User: The target is a helix-turn-helix transcriptional regulator from Streptomyces, and the site spans helices, strands and loops. The binder is a nanobody.

Target: MPRNPHAAIPAPPGCMWIADAADHLGLSIHTLYKWRQLDTGPASFAIGRKVAYRIDVLDAYLDSLQAPRRIDTAPTRRSRRTRRPAAA

Starting nanobody: QVQLQESGGGLVQPGGSLRLSCAASGFTIGVWYMSWVRQAPGEGREWVSSINVYTGRTYYADSVKGRFTIARDNVKNTLYLLMDSLKSDDTAVYYCARELFPGYFDSWGQGTQVTVSS

Predicted complex (target, then binder):
Amino acid sequence: MPRNPHAAIPAPPGCMWIADAADHLGLSIHTLYKWRQLDTGPASFAIGRKVAYRIDVLDAYLDSLQAPRRIDTAPTRRSRRTRRPAAA
Amino acid sequence: QVQLQESGGGLVQPGGSLRLSCAASGFTIGVWYMSWVRQAPGEGREWVSSINVYTGRTYYADSVKGRFTIARDNVKNTLYLLMDSLKSDDTAVYYCARELFPGYFDSWGQGTQVTVSS
């Protein structure tokens, strides 16, 4: 594999790499890495070593902050009160 | 366009088992949170289980933990809910949903009826 430290590989169509996703949300990249660690926030995935986000997921997240619809935004309080990372 | 189609519901006696399926089309489930949510007659929607399909990490409501198992088959683009030790309280319409982020569902299936009765 040729190493090209001076060229950025573009994210796939419809996606952003995590640094661009952080800028898109107006957050630090460390926040997005923390969300991945806690399995919370917008869905993400890896392509090799790089983390990507779908743009439509990021935009839906931003839309939810503006004026989330109660019916569309959450399960009942009792079913989503806590998120347990090690539940099985 | 995103579509979710549940199947596998039916009538079962207490203590019985069922496997629900949710066939997804219009997107690949492999990078999404996917969830099962149920609604009993006259009640609000109750979250049952979720999976981060990419990492495989699973989550369960306390009411079903130890009895239900969420699973997926990325090749078939299908989500499953394996239900064991069924009780009358599990009677509900079960919906498959795509979860954009915890607590936010943007796509729902039509539901499949599960009835647990003696």

How do they meet?

Advisor: Every structure and binding effect described here is computed, not measured. Numbering runs sequentially along each chain rather than by an antibody scheme.

Binder Y33, N52 and Y59 hydrogen-bond to D39 in a target loop. Binder V31, W32 and Y54 cover the target's strand residues F45, A46 and R54, while CDR3 reaches from the loop to the helix bearing target A60, Y61 and S64. Each step is compared with the reference, the best design so far.

User: What does Y33L/Y104F do?

Advisor: It ranks worse. In the reference, binder Y33 hydrogen-bonds to target D39, and binder Y104 rests on target S64. Both edits remove a hydroxyl, but the variant has no reliable pose, so the cause is unclear.

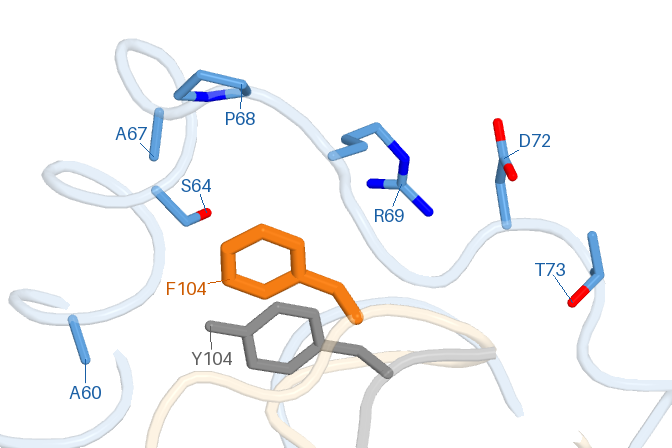
Y104F near target S64, A67 and P68, with the old side chain gray, the new one orange and target residues blue. In every panel, a dashed line is a polar contact in that particular model; only those that persist from model to model count as bonds in the text.

User: And W32Y/S50Q?

Advisor: Computed binding goes up sharply, making this the reference. In CDR1, W32 lies against target R54 and V57, whereas the smaller Y32 hydrogen-bonds to that arginine. Binder position 50 has no lasting contact before or after. The pose shifts, and binder Y33 trades its bond to target D39 for the backbone of T40 and G41. A polar partner may suit the arginine, but this step cannot separate the edits.

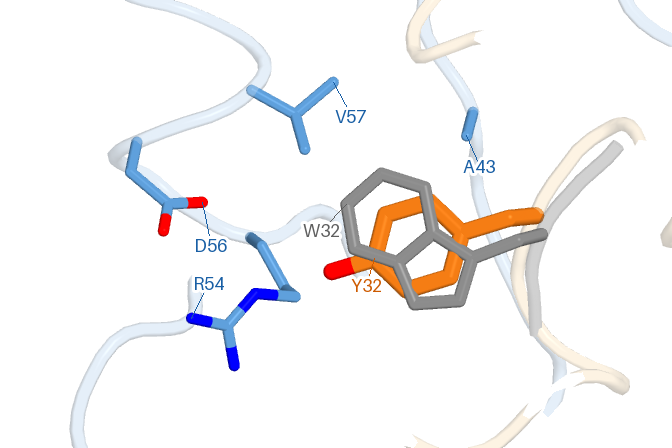
W32Y beside target A43, R54, D56 and V57.

User: How about Y33V/P102T?

Advisor: That pair ranks far worse. Binder Y33 and P102 both sit against the target loop at T40 and G41. Losing tyrosine's reach and proline's rigidity could spoil that fit, although the variant cannot be placed with confidence.

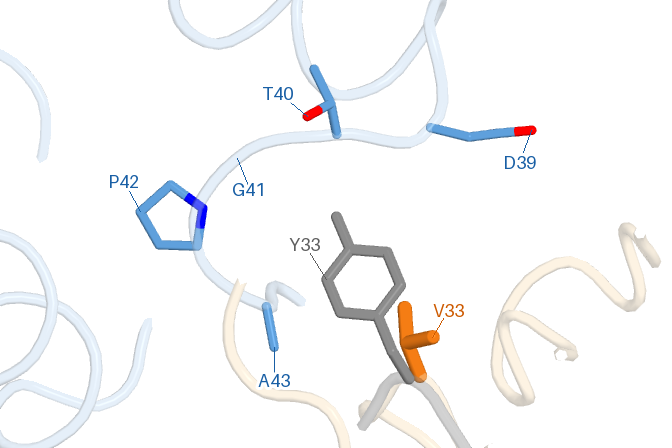
Y33V, laid onto the earlier design's pose, with target D39, T40, G41 and A43.

User: What happens with V53G?

Advisor: It is expected to help and is carried forward. In CDR2, V53 only grazes target S44, and glycine makes no steady contact. The binder resettles, with its Y33 bonding to target D39 again and its framework R45 meeting target T73. The benefit may be indirect, perhaps through a more flexible backbone.

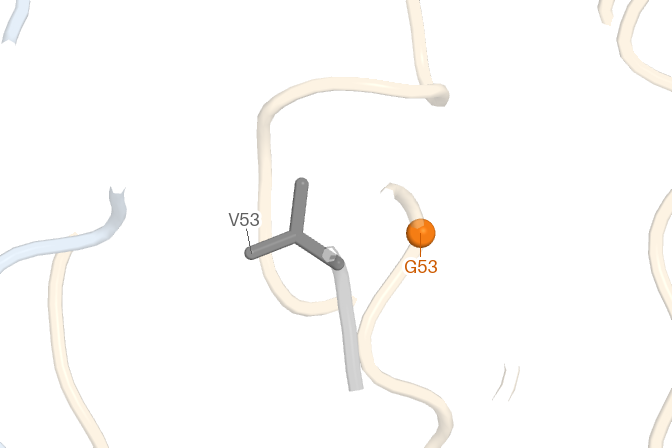
V53G, with the old binder laid onto the new pose and no target residue close enough to draw.

User: What about N52Y?

Advisor: Computed binding is about level, so the reference stays. Binder N52 hydrogen-bonds to target D39; tyrosine instead lies against target D39 and A43 and bonds to S44. Binder Y33 also loses its bonding to the aspartate as the pose moves, so gains and losses may cancel.

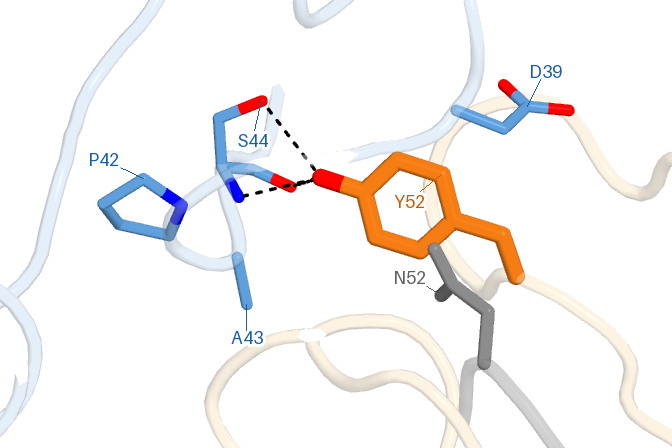
N52Y among target D39, P42, A43 and S44.

User: And F105L?

Advisor: It ranks about the same and is not kept. This CDR3 side chain moves from target P75 to T73, suggesting that this loop accommodates a leucine about as well as a ring.

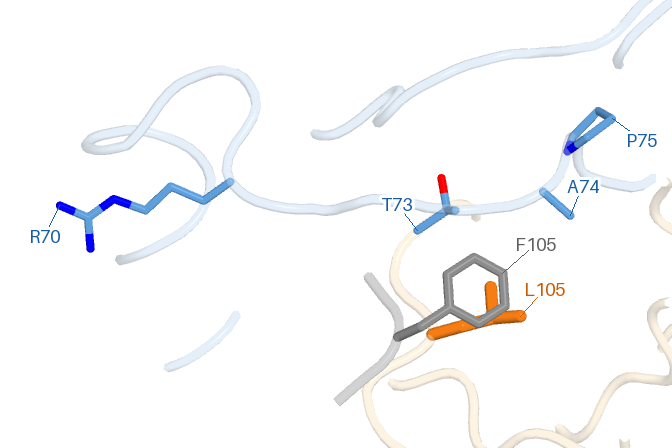
F105L near target R70, T73, A74 and P75.

User: How does F105Y/D106F fare?

Advisor: It is expected to reduce affinity greatly. Binder Y105 hydrogen-bonds to the target backbone at D72 and P75, and binder F106 meets target I71, where the aspartate only brushes target R70. But the pose shifts, and binder Y32 loses its hold on target R54. The new loop contacts may not repay that loss.

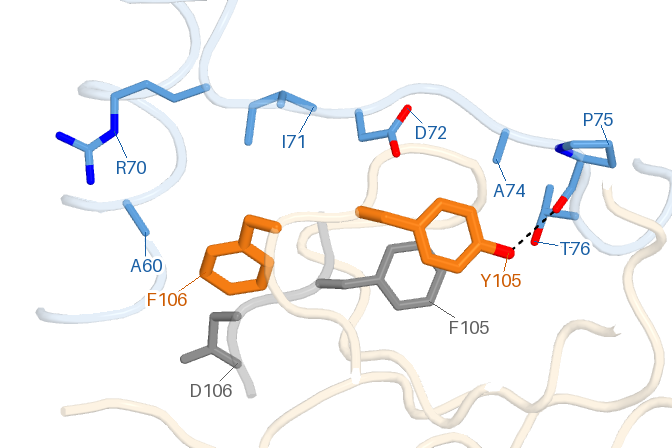
F105Y/D106F with target R70, I71, D72, A74 and P75.

User: What does F101Y do?

Advisor: Computed binding goes down steeply. Binder F101 nestles among target G41, A60, Y61 and S64. Tyrosine gains a hydrogen bond to target S64 but loses contact with A60. This niche between loop and helix probably has little tolerance for an added polar group.

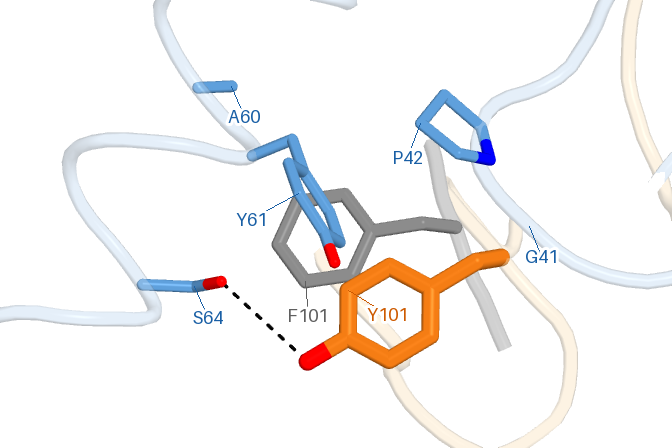
F101Y amid target G41, A60, Y61 and S64.

User: And Y54N?

Advisor: This edit ranks better and becomes part of the reference. Binder Y54 leans on target F45 and A46. Asparagine keeps the F45 contact and hydrogen-bonds to the A46 backbone, so a short amide seems well matched to this strand. In the shifted pose, binder V31 reaches target R54, and binder F105 and W108 meet target A74.

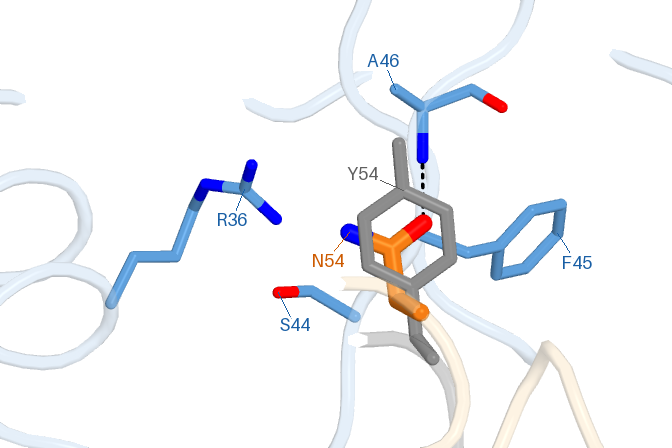
Y54N beside target R36, S44, F45 and A46.

User: How about G30L/Y59L?

Advisor: Together they are expected to hurt. Binder position 30 hardly reaches target F45 either way. Binder Y59 bonds to target D39 and touches R80, whereas leucine contacts target R84 instead. Binder Y33 also loses its bond to D39. Poorer pairing with the aspartate is a plausible cause, though neither edit is isolated.

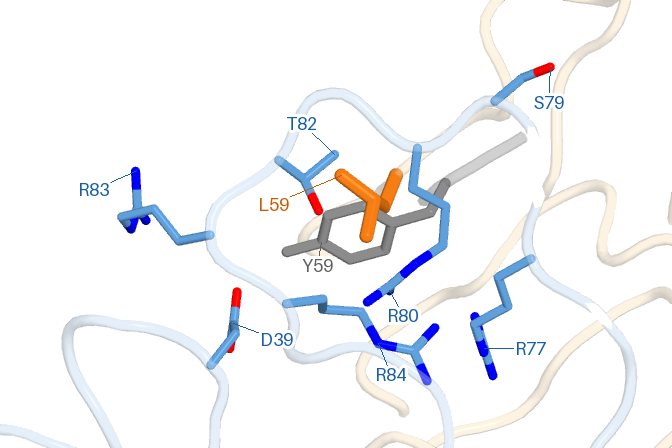
Y59L with target D39, R77, R80 and R84.

User: What happens with Y33D?

Advisor: It ranks far worse. Binder Y33 bonds to target D39 and lies against A43, while aspartate holds no stable contact. The pose moves, and binder N52 loses its bond to D39 too. The short, negative side chain probably both falls short of the loop and repels the target's carboxylate.

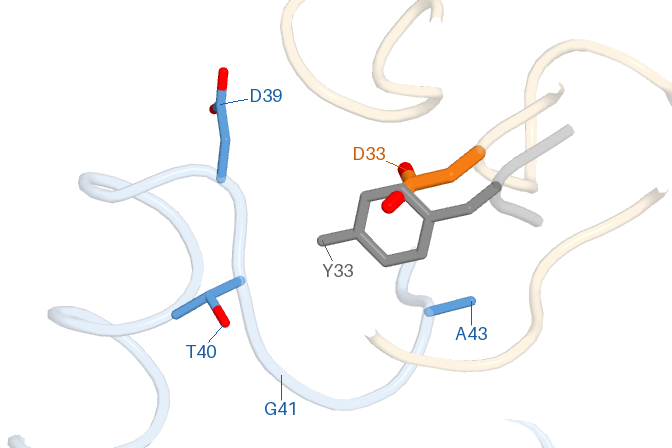
Y33D near target D39, T40, G41 and A43.

User: And F105G?

Advisor: Predicted affinity hardly changes, and the reference stands. Binder F105 rests on target A74, while glycine merely skims target D72 in a shifted pose. The ring apparently contributes little.

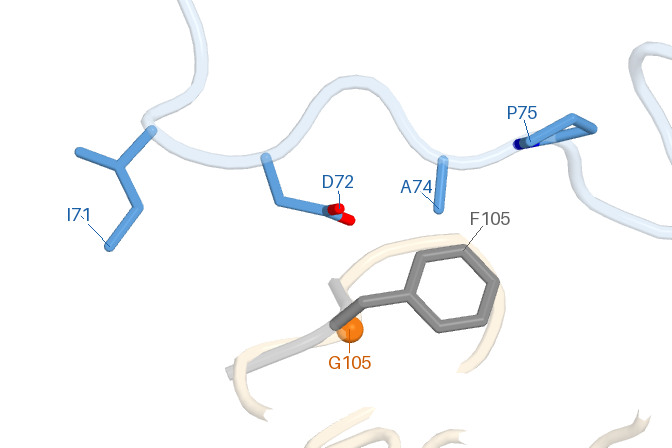
F105G with target I71, D72, A74 and P75.

User: What about F105Y alone?

Advisor: It ranks level with the reference and is not kept. Tyrosine retains the contact with target A74 and adds a hydrogen bond to the P75 backbone. This points to D106F, or the combination, as the trouble in F105Y/D106F, although the reference has since changed.

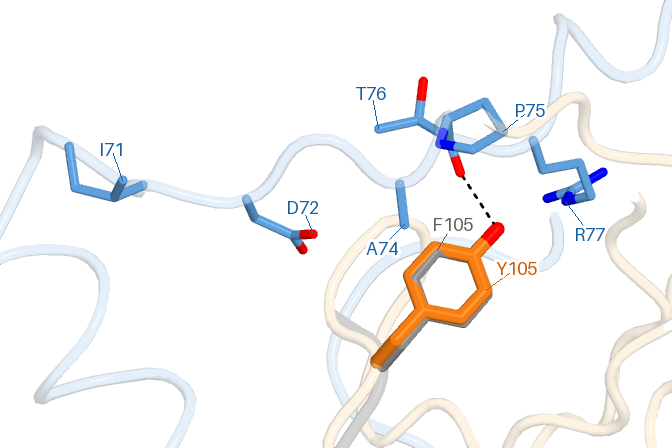
F105Y beside target D72, A74, P75 and T76.

User: What does Q50S do?

Advisor: Computed binding holds about steady, so Q50 stays. In this reference, binder Q50 touches target R77, a contact serine gives up. Since restoring serine matters so little, W32Y probably supplies most of the gain from W32Y/S50Q.

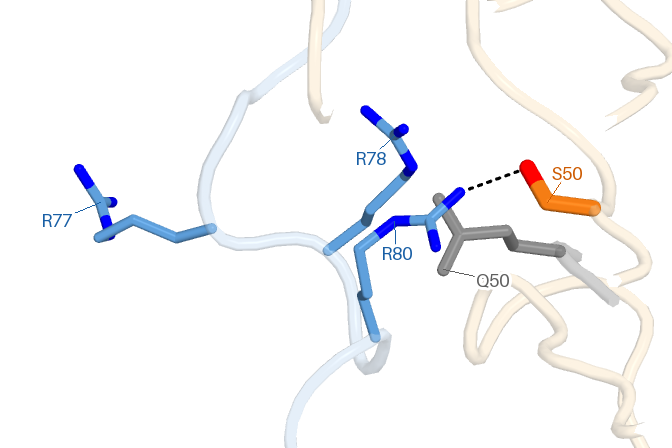
Q50S near target R77, R78 and R80.

User: How does G30V/Y33H fare?

Advisor: It is expected to reduce affinity. Binder H33 keeps a hydrogen bond to target D39 but lacks tyrosine's contact with A43, and binder V30, like glycine, only grazes target F45. Binder F101 also slips off target G41. The bond alone may be insufficient without the larger ring, but either edit could contribute.

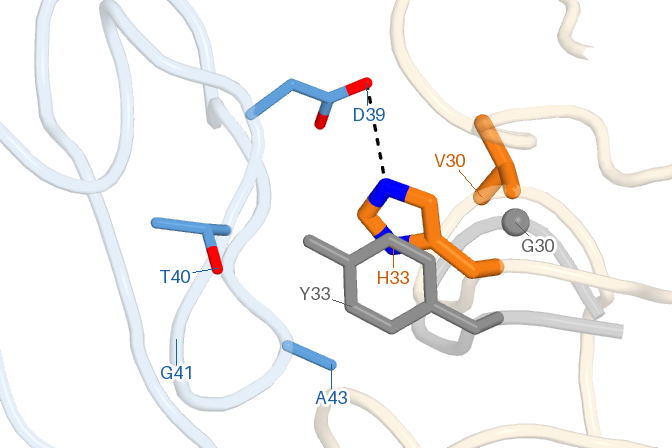
G30V/Y33H with target D39, T40, G41 and A43.

User: And F105H?

Advisor: The ranking is essentially unchanged, as is the reference. Histidine keeps the contact with target A74 and adds T76, and in the adjusted pose binder R57 bonds to the backbone of target Q37. Position 105 seems to accept polar side chains too.

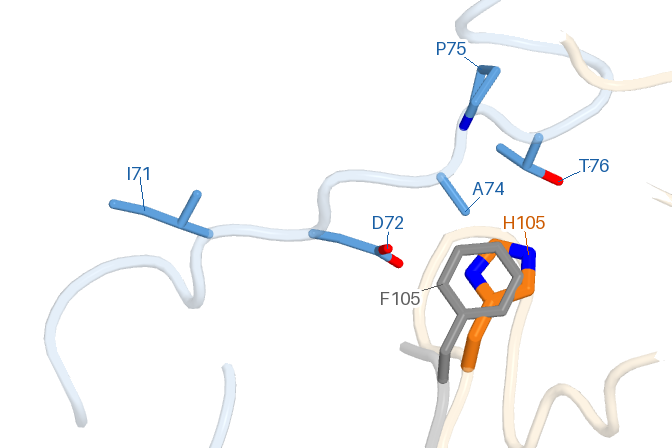
F105H near target D72, A74, P75 and T76.

User: What about N54V?

Advisor: It is expected to hurt badly. Valine still touches target F45, but its side chain cannot make asparagine's hydrogen bond to the A46 backbone. Binder Y33 also loses its bond to target D39. The tyrosine replaced in Y54N lacks the backbone bond in that step as well, which supports its importance.

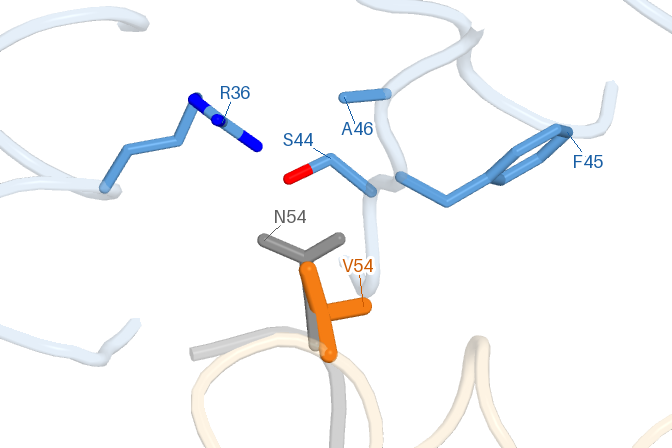
N54V beside target R36, S44, F45 and A46.

User: Which design ranks best overall?

Advisor: The one carrying W32Y/S50Q/V53G/Y54N. It ranks far better than the start, and its interface is predicted with confidence.

Final nanobody: QVQLQESGGGLVQPGGSLRLSCAASGFTIGVYYMSWVRQAPGEGREWVSQINGNTGRTYYADSVKGRFTIARDNVKNTLYLLMDSLKSDDTAVYYCARELFPGYFDSWGQGTQVTVSS

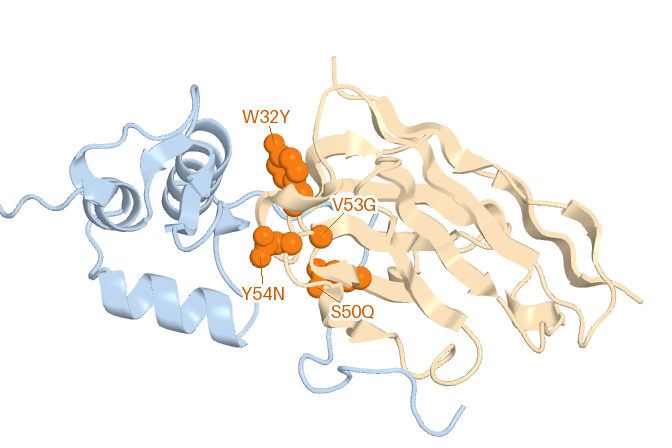
The whole final complex, with the target pale blue, the binder pale orange and side chains that differ from the start as orange spheres.

User: What does this target want from a binder?

Advisor: The predictions favor surrounding target D39 with hydrogen-bond donors and positive charge: binder Y33, N52 and Y59, plus a salt bridge from binder R57. Along the strands, they favor tyrosine at binder position 32 to pair with target R54, and asparagine at binder position 54 to bond with the target A46 backbone, with glycine beside it at 53. In CDR3, L100 pairs backbone to backbone with target A43, P102 rests on target T40, and F101 supplies a nonpolar ring against the helix.

They disfavor a negative charge at binder position 33, and every variant replacing that tyrosine ranks lower. They also argue against a hydroxyl on the ring at 101, valine at 54 and possibly phenylalanine at 106. Binder positions 50 and 105 look tolerant, and extra contacts around target A74 and P75 bring no predicted gain by themselves.